# Asking a Nanobody What Its Target Wants

The target is a short chain dehydrogenase from Flavobacteriaceae, possibly one domain of it: MNFNNKVIWITGASSGIGKALVASLAKQNCQLIISSRRLTDLETVKNAQPNPENIACVPFDLADYNNMLPIVESAIGRFGTIDILINNGGIS

The starting binder, a nanobody numbered straight along its chain: DVQLVESGGGLVNPGGSLRLSCAASGRTFSSASMGWFRQAPGKEREFVVAILWNGITADAVSLEGRFTISRDNAKNTVYLQINSLRPEDTAVYYCASSTTENILGLAYEDEYDYWGQGTLVTVSS

The predicted pose of the binder on its target:
């Protein structure tokens, strides 16, 4: 599998399957947007990777969410586009 | 072996909604990963959305969240809900299955072992 030059948004990224996906993709020439409830958990995952500059943290909490548009706009702004969304954390 | 049969295609007006179904027969559906692809006239087949056996999904973001996959393991069926239909959504929609547990690979046609024959969705003005 080859994700070169793709921007991939992963929800549920700070633990479990999501964390493992981040570690696997971080070894490839792609850019990652990672999301979970707490920024500090995301930063821990990002900073454990060999190329943290290719990873942007976009925290959000589905329990408090009333409007996804600002969150999506923030995520797009990190790398200019998003190609694939991996929904591991319950985003619809 | 697995057979996949898509249904639910047809002619719809722009702005409408449509739900496609993909019924699977044969081997164990509950352990399969499923994907939807589409091929518009004159274009290559493109990834739409996929779902792992455990419910994790991968979506082509260019489709703006208008396409939602779901599965019903009791009925051995996967669904594609298409909302806010546009003329550019006119395509043959294909269901496919894979034994992979790799959600990232499901965006690529070569990860899928079985394919349906497709169902045509036409969005007119």
């Amino acid at each position: 599998m080859n994700f070169n030059n793709k921007v991939i948004w992963i929800t549920g990224a700070s633990s479990g399957i999501g964390k493992a996906l981040v570690a696997s993709l971080a070894k490839q020439n792609c850019q990652l947007i990672i999301s979970s409830r707490r920024l500090t958990d995301l930063e821990t995952v990002k900073n454990a990777q060999p190329n943290p500059e290719n990873i942007a943290c976009v925290p959000f909490d589905l329990a408090d969410y009333n409007n996804m548009l600002p969150i999506v706009e923030s995520a797009i702004g990190r790398f200019g586009t998003i190609d694939i969304l991996i929904n591991n954390g319950g985003i619809s | 072996d697995v057979q996949l049969v898509e249904s639910g295609g047809g002619l719809v007006n722009p702005g409408g909604s449509l739900r496609l179904s993909c019924a699977a027969s044969g081997r164990t559906f509950s352990s399969a990963s499923m994907g939807w692809f589409r091929q518009a006239p004159g274009k290559e087949r493109e990834f739409v959305v996929a779902i792992l056996w455990n419910g994790i999904t991968a979506d082509a973001v260019s489709l703006e969240g208008r396409f939602t996959i779901s599965r019903d393991n009791a009925k051995n069926t996967v669904y594609l809900q298409i909302n806010s239909l546009r003329p550019e959504d006119t395509a043959v929609y294909y269901c496919a299955s894979s034994t992979t547990e790799n959600i990232l690979g499901l965006a690529y046609e070569d990860e899928y072992d079985y394919w349906g024959q497709g169902t045509l969705v036409t969005v007119s003005s």

Every structure and every outcome here is computed: each effect reflects how a structure prediction model rates the interface, and no experiment has confirmed any of them.

## Round 1: Asn54 to Leu, Ala58 to Gly, Tyr108 to Phe

Two of these changes sit in the binder's second binding loop, CDR2, and the third in its long CDR3 loop. With all three made, does predicted binding go down?

Yes, it goes down, and the parent stays as it is. In the parent, Asn54 only grazes the target's Ile17, and Ala58 lightly meets Ile84, Leu85 and Ile86. Tyr108 does more: it lies against Met1 and Phe3, and its side chain hydrogen-bonds to the backbone of Asn2. Phe has no hydroxyl to make that bond, which may be part of the cost. The model finds no trustworthy placement for the new trio, so the blame can't be divided.

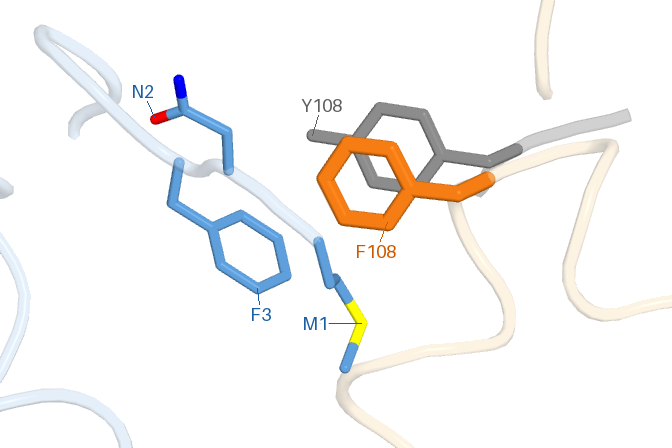
Tyr108 to Phe near target residues Met1, Asn2 and Phe3, with the old side chain in gray, the new one in orange and the target in blue. Here and below, any dashes link polar atoms that lie close in one sampled model; some don't hold up in repeat predictions, and the text doesn't count them.

## Round 2: Ile103 to Lys

Ile103 is in CDR3. Would the Lys103 variant be a stronger or a weaker candidate for binding the target?

Stronger, the model predicts, so Lys103 joins the parent. Yet Ile103 had been sitting against the target's Leu21 and Ile86, and Lys103 holds no lasting contact at all. The whole pose shifts. The binder's Leu106 now meets Leu25 and Ile86, while Leu104 leaves Phe3, and Tyr108 loses both Met1 and its bond to Asn2. Perhaps a charged lysine does better away from that greasy patch, but the contacts alone don't explain the gain.

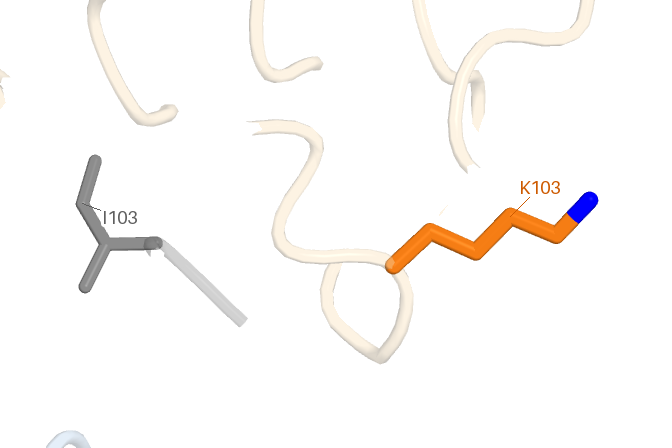
Ile103 to Lys, with the old binder laid onto the new pose and no target residue close enough to be drawn.

## Round 3: Ala58 to Ile

True or false: with Ile at position 58 in CDR2, the binder is predicted to hold the target less tightly than the parent does?

True, and by a wide margin; the parent keeps Ala58. In the shifted pose, Ala58 rests on the target's Ile86. Isoleucine is just as water-shy and simply larger, so we might have expected it to be welcome. Instead the model loses confidence in where the binder sits. Its bulk may be hard to fit in this pose, though no contact shows that.

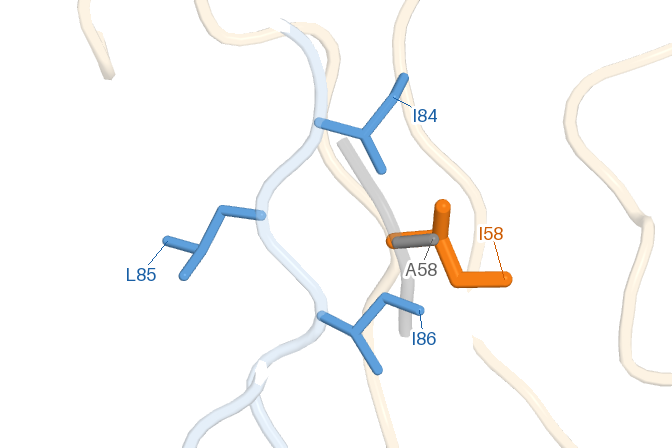
Ala58 to Ile beside target residues Ile84, Leu85 and Ile86.

## Round 4: Thr57 to Ser

Does trading Thr57, also in CDR2, for the slightly smaller Ser weaken predicted binding?

It does, severely, and the parent is unchanged. Thr57 pairs with the target's Asn87, backbone to backbone. Serine has a backbone too, and keeps the hydroxyl, so it could in principle make the same bond. All it lacks is a methyl group. The variant has no dependable pose to inspect, and the known contacts don't explain so large a drop.

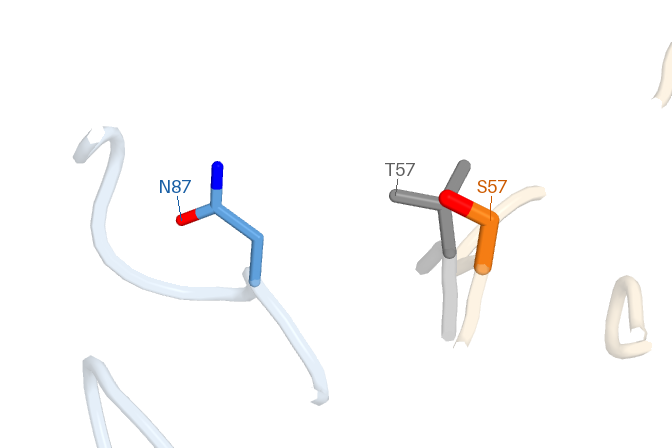
Thr57 to Ser beside target residue Asn87.

## Round 5: Ile56 to Arg, Leu104 to Arg, Leu106 to Val

One change is in CDR2, two are in CDR3. Once they are made together, does the predicted binding fall?

It falls a long way, and none of the three is kept. Ile56 was lying against the target's Ile17 and Asn88, Leu104 against Leu21 and Leu25, and Leu106 against Leu25 and Ile86. That is mostly greasy ground, and two positive charges probably suit it badly. Still, the three changes arrive together, and the model offers no reliable pose that would separate them.

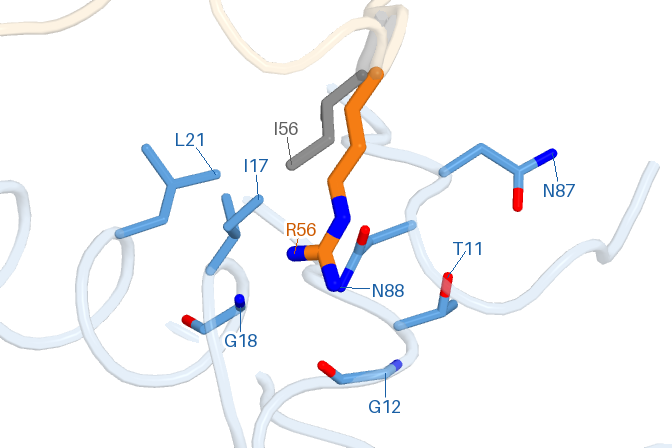
Ile56 to Arg, laid onto the earlier design's pose, near target residues including Ile17, Leu21, Asn87 and Asn88.

## Round 6: Tyr108 to Asn

Would a binder with Asn108 in CDR3 be a stronger or a weaker candidate?

Neither; the model rates it about equal, and the parent keeps Tyr108. The tyrosine had been leaning on the target's Phe3. The asparagine merely brushes Met1 and Asn2, and nearby Leu106 lets go of Leu25. Contact is lost, yet the prediction hardly moves. Perhaps Tyr108 contributes little in this particular pose.

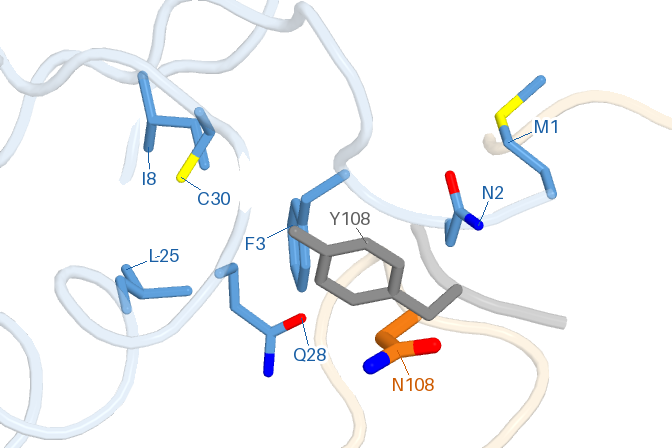
Tyr108 to Asn near target residues including Met1, Asn2, Phe3 and Leu25.

## Round 7: Asn54 to Val, Ala58 to Arg, Tyr108 to Phe

True or false: this variant is predicted to bind less tightly than the parent?

True, much less tightly, so the parent stands. Before the changes, Asn54 touches the target's Ile17, Ala58 touches Ile86 and Tyr108 touches Phe3. Afterwards no placement can be trusted. The long, charged arginine facing Ile86 is a reasonable suspect, but only a suspect, since it comes with two companions.

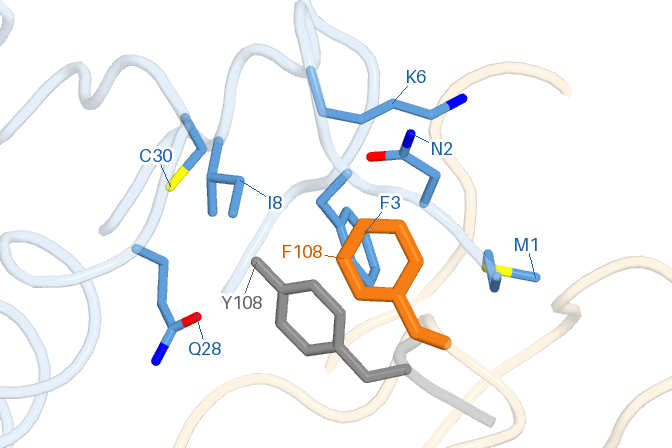
Tyr108 to Phe, laid onto the earlier design's pose, near target residues including Met1, Asn2, Phe3 and Ile8.

## Round 8: Ala58 to Asp

Now position 58 changes by itself. Does Asp here weaken the predicted binding?

Yes, heavily, and Ala58 remains in the parent. The alanine's small methyl group sits against the target's Ile86. Aspartate would bring a negative charge to that greasy neighbour, with nothing known there to balance it, which likely counts against it. Again the model can't settle on a pose.

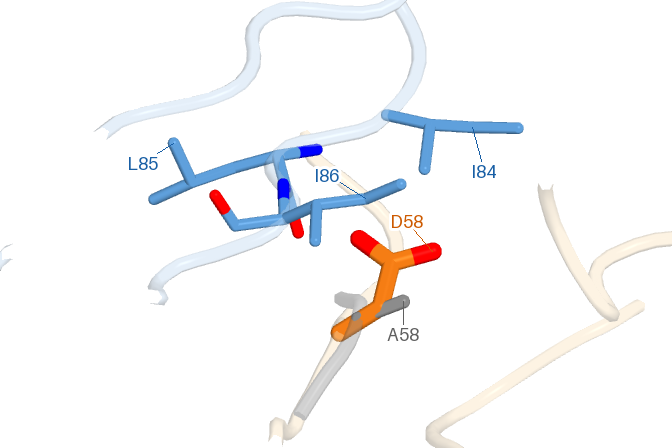
Ala58 to Asp, laid onto the earlier design's pose, near target residues Ile84, Leu85 and Ile86.

## Round 9: Ala58 to Gly

And if the same position loses its side chain altogether, does binding go down in the prediction?

Down again, and far; the parent is still unchanged. Glycine has no methyl group to set against the target's Ile86, so that touch must go. One methyl seems a small thing to lose for so large a drop, and without a firm pose we can't say what else gives way.

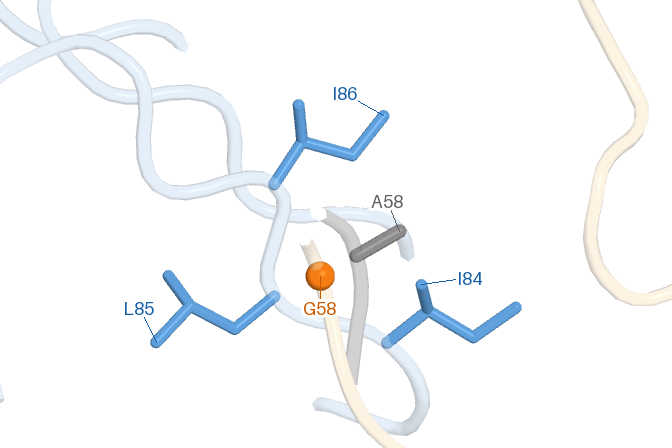
Ala58 to Gly, laid onto the earlier design's pose, near target residues Ile84, Leu85 and Ile86.

## Round 10: Asp59 to Met

Move one step along CDR2. Is the Met59 variant a stronger or a weaker candidate?

Stronger, by prediction, and Met59 joins Lys103 in the parent. Asp59 pairs with the target's Leu85 through its backbone, and Met59 keeps that pairing. What is new is the side chain, which now lies against Leu85 as well. An uncharged, greasy methionine plausibly suits a leucine better than a charged aspartate does.

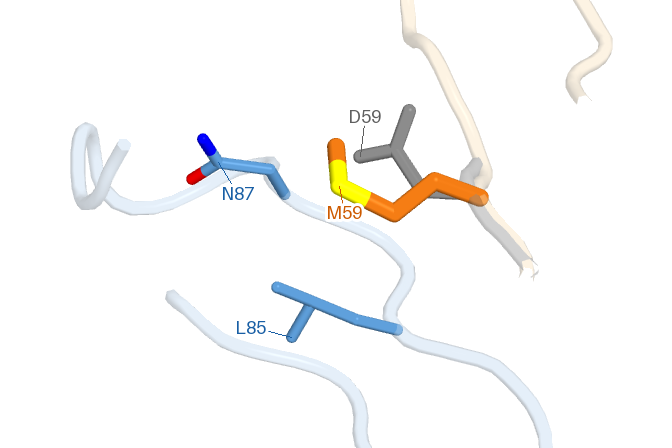
Asp59 to Met near target residues Leu85 and Asn87.

## Round 11: Gly105 to Glu

True or false: placing Glu at position 105, in CDR3, leaves the binder holding the target less tightly in the model's view?

True, and the drop is large; Gly105 stays in the parent. The glycine had no lasting contact with the target, so there is no lost partner to point to. The variant's pose is unreliable too. The contacts simply don't tell us why.

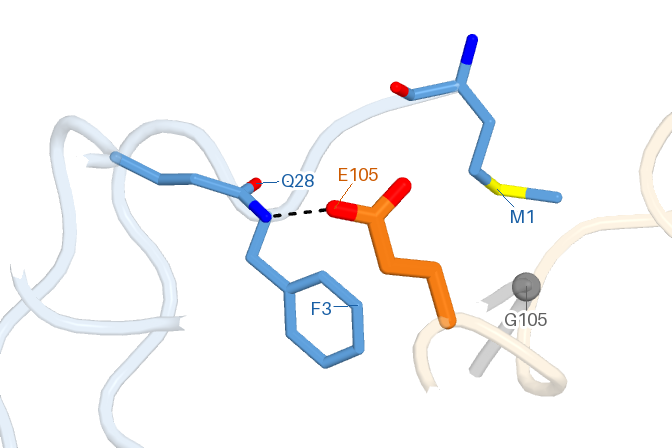
Gly105 to Glu near target residues Met1, Phe3 and Gln28.

## Round 12: Thr57 to Ile, Tyr108 to Phe, Glu109 to Tyr

Do these three changes, one in CDR2 and two in CDR3, weaken the predicted binding?

No, it looks about level, and the parent goes on without them. Underneath, much is moving. Position 57 gives up its backbone bond with the target's Asn87, and Ile57 only skims Leu85, Ile86 and Asn87. Phe108 leaves Phe3 for Ile8, Leu25 and Gln28, while Tyr109, whose predecessor had no lasting contact, takes up Phe3. Met59 and Val61 both come away from Leu85. Gains and losses may roughly cancel.

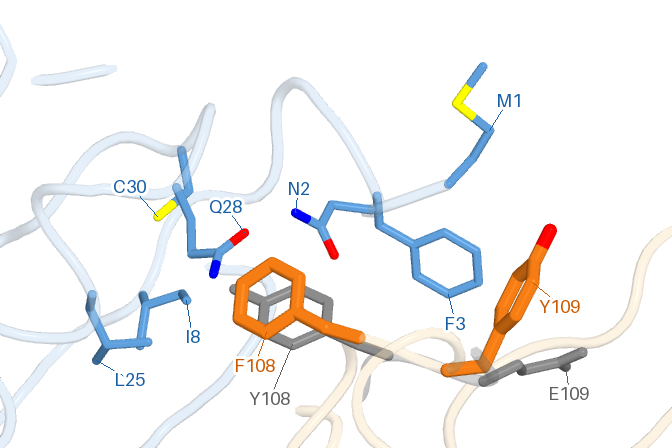
Tyr108 to Phe and Glu109 to Tyr near target residues including Met1, Phe3, Ile8, Leu25 and Gln28.

## Round 13: Ala58 to Ile, Lys103 to Ile, Tyr108 to Phe

Here position 103 returns to its original residue, and Ile58 is tried again in new company. After these changes, does predicted binding go down?

No, it goes up, and all three enter the parent. Ile58 keeps the touch on the target's Ile86. Ile103 reaches Leu21, where the lysine held nothing. Phe108 covers Met1, Asn2 and Phe3 instead of Phe3 alone, and Leu104 regains Phe3. There is a price: Phe47 leaves Ile84, Ile56 leaves Leu21 and Met59 no longer lies on Leu85. The extra greasy cover near the target's first residues may tip the balance, though the trio can't be split. Ile58 failed alone in a different parent, so its surroundings seem to matter.

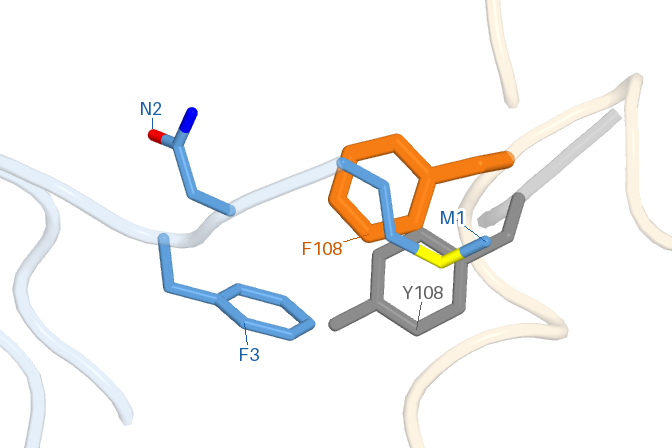
Tyr108 to Phe, with the old binder laid onto the new pose, near target residues Met1, Asn2 and Phe3.

## Round 14: Ile56 to Val, Leu104 to Glu, Phe108 to Asn

Stronger or weaker, with these three in place?

Weaker, the model says, and by a lot; the parent keeps its residues. Val56 holds on to the target's Asn88 but loses Ile17. Glu104 stays near Phe3 and Leu25, gives up Leu21 and gains a hydrogen bond to Ser24. Asn108 just grazes Met1, where Phe108 had covered Met1, Asn2 and Phe3. One new polar bond probably doesn't repay so much lost greasy contact, but which change costs most stays open.

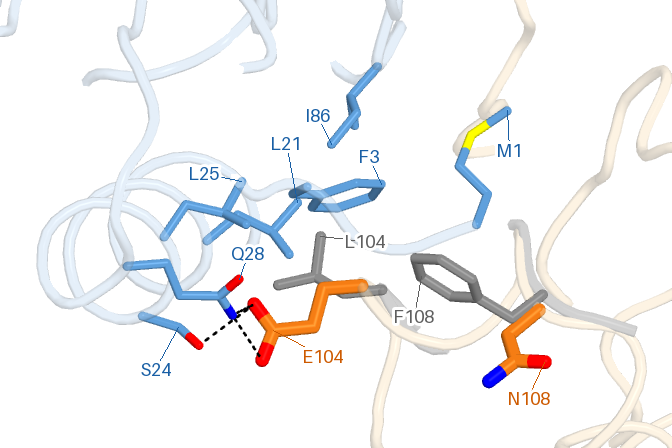
Leu104 to Glu and Phe108 to Asn near target residues including Met1, Phe3, Leu21, Ser24 and Leu25.

## Round 15: Phe29 to Ser, Ile56 to Met, Gly105 to Glu

This round reaches CDR1, the first loop, as well as CDR2 and CDR3. True or false: the variant is predicted to bind less tightly than the parent?

False; it is predicted to bind more tightly, and the parent takes on all three changes. Position 29 has no lasting contact before or after. Met56 keeps the target's Ile17 and Asn88 and adds Leu21 and Ile86, perhaps because its side chain is longer. Glu105 settles against Met1, which Gly105 only grazed. Ile58 also gains Ile84, and Leu104 gains Met1. Glu105 failed alone in an earlier parent, so we can't call it helpful by itself.

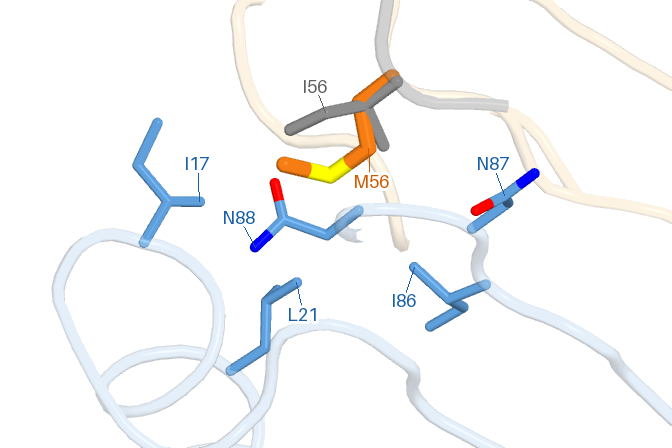
Ile56 to Met near target residues Ile17, Leu21, Ile86, Asn87 and Asn88.

## Round 16: Phe108 to Asn

Does Asn at position 108, alone this time, weaken the predicted binding?

Yes, it does, and Phe108 stays in the parent. The phenylalanine spans the target's Met1, Asn2 and Phe3; the asparagine scarcely reaches Met1. Neighbours rearrange: Phe47 finds Met1, Ile58 finds Phe3, and Ala107 trades its contact with Phe3 for a backbone bond with Met1, while Leu104 drops Met1. A small polar side chain probably can't replace the ring's greasy cover. In Round 6 the same residue cost little, but the tyrosine it replaced was touching only Phe3.

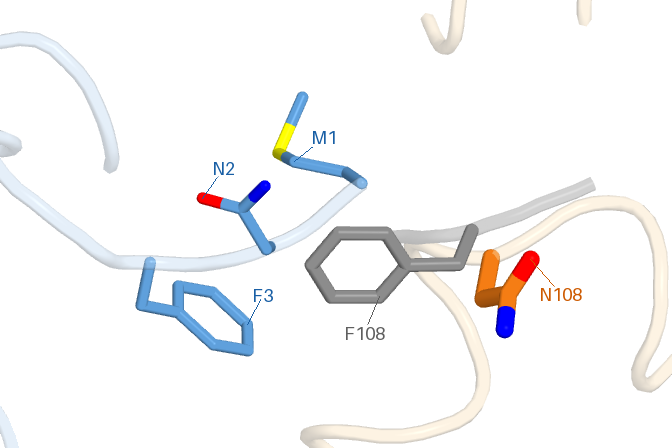
Phe108 to Asn near target residues Met1, Asn2 and Phe3.

## Round 17: Met56 to Thr, Ile103 to Leu, Phe108 to Gln

With these three changes, does binding drop in the prediction?

It drops sharply, and the parent is kept. Thr56 gains a hydrogen bond to the target's Asn88 and still touches it, but loses Ile17, Leu21 and Ile86. Gln108 bonds to the backbone of Met1 and rests on that residue, but loses Asn2 and Phe3. Leu103 keeps both of its predecessor's partners, Leu21 and Ile86. Polar bonds appear to be poor payment for greasy contact here, though the three changes can't be judged separately.

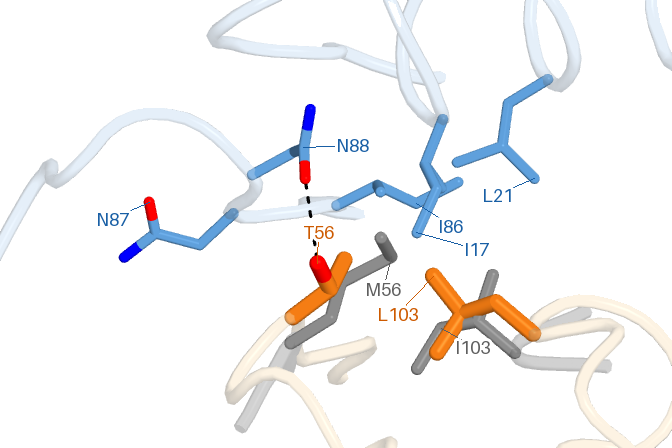
Met56 to Thr and Ile103 to Leu near target residues Ile17, Leu21, Ile86, Asn87 and Asn88.

## Round 18: Phe108 to Leu

Leucine is greasy too, so is the Leu108 variant a stronger or a weaker candidate?

Weaker, and by a large step in the prediction; the parent keeps Phe108. Leu108 holds the target's Met1 but loses Asn2 and Phe3, and Leu104 also lets go of Met1. Being greasy is apparently not enough. Leucine lacks the broad aromatic ring, which may be what lets Phe108 cover all three residues.

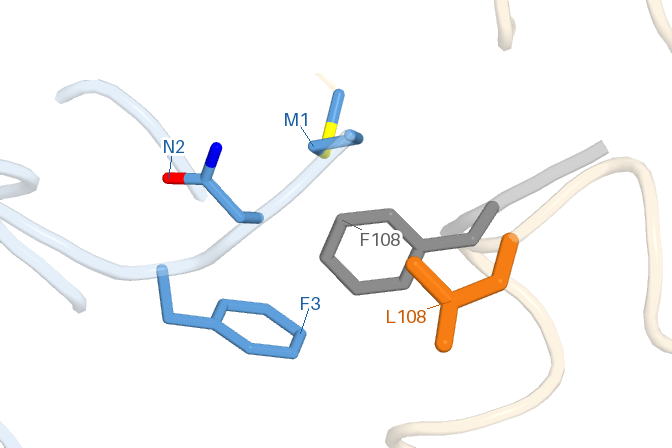
Phe108 to Leu near target residues Met1, Asn2 and Phe3.

## The design that stands at the end

The best design is the parent from Round 15, predicted to be far better than the start. It carries Ser29, Met56, Ile58, Met59, Glu105 and Phe108, with Ile103 back as it began: DVQLVESGGGLVNPGGSLRLSCAASGRTSSSASMGWFRQAPGKEREFVVAILWNGMTIMAVSLEGRFTISRDNAKNTVYLQINSLRPEDTAVYYCASSTTENILELAFEDEYDYWGQGTLVTVSS

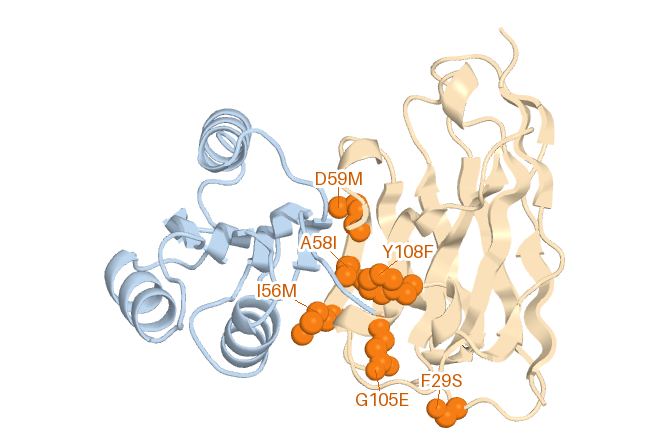
The whole final complex, with the target in pale blue, the binder in pale orange and the side chains that differ from the start as orange spheres.

## What does this target want from a binder?

Mostly, the predictions favor greasy side chains over a greasy surface, held in register by backbone bonds.

In CDR2, position 56 seems to want a long, uncharged side chain that reaches the target's Ile17, Leu21 and Ile86. Met serves in the best design, while Arg, Val and Thr appear only in losing groups. Thr57 is best left alone: Ser fails there, and Ile is merely level in a group. Its backbone bonds with Asn87, and that of Met59 with Leu85. Met59 is the clearest single gain, swapping a charge for greasy contact. Position 58 is touchy. Gly and Asp fail alone, and Ile fails alone but succeeds in company, so test it in the parent you actually have. Val61, never changed, lies along Ile82 to Leu85 and bonds with Asp83 through its backbone; there is no predicted reason to disturb it.

In CDR3, Leu104 meets Met1, Phe3, Leu21 and Leu25, and both charged replacements sit in losing groups. Phe108 covers Met1, Asn2 and Phe3. In the later parents an aromatic ring is favored there, with Asn and Leu each falling short alone. Position 103 is less settled: Lys helps early by shifting the pose, and Ile returns within a winning trio. Glu105 depends on its context as well.

What should we avoid? Chiefly, charges set against the greasy patch, and polar side chains that win one hydrogen bond by giving up broad contact. And when changes win together, treat the credit as shared until each has been tested alone.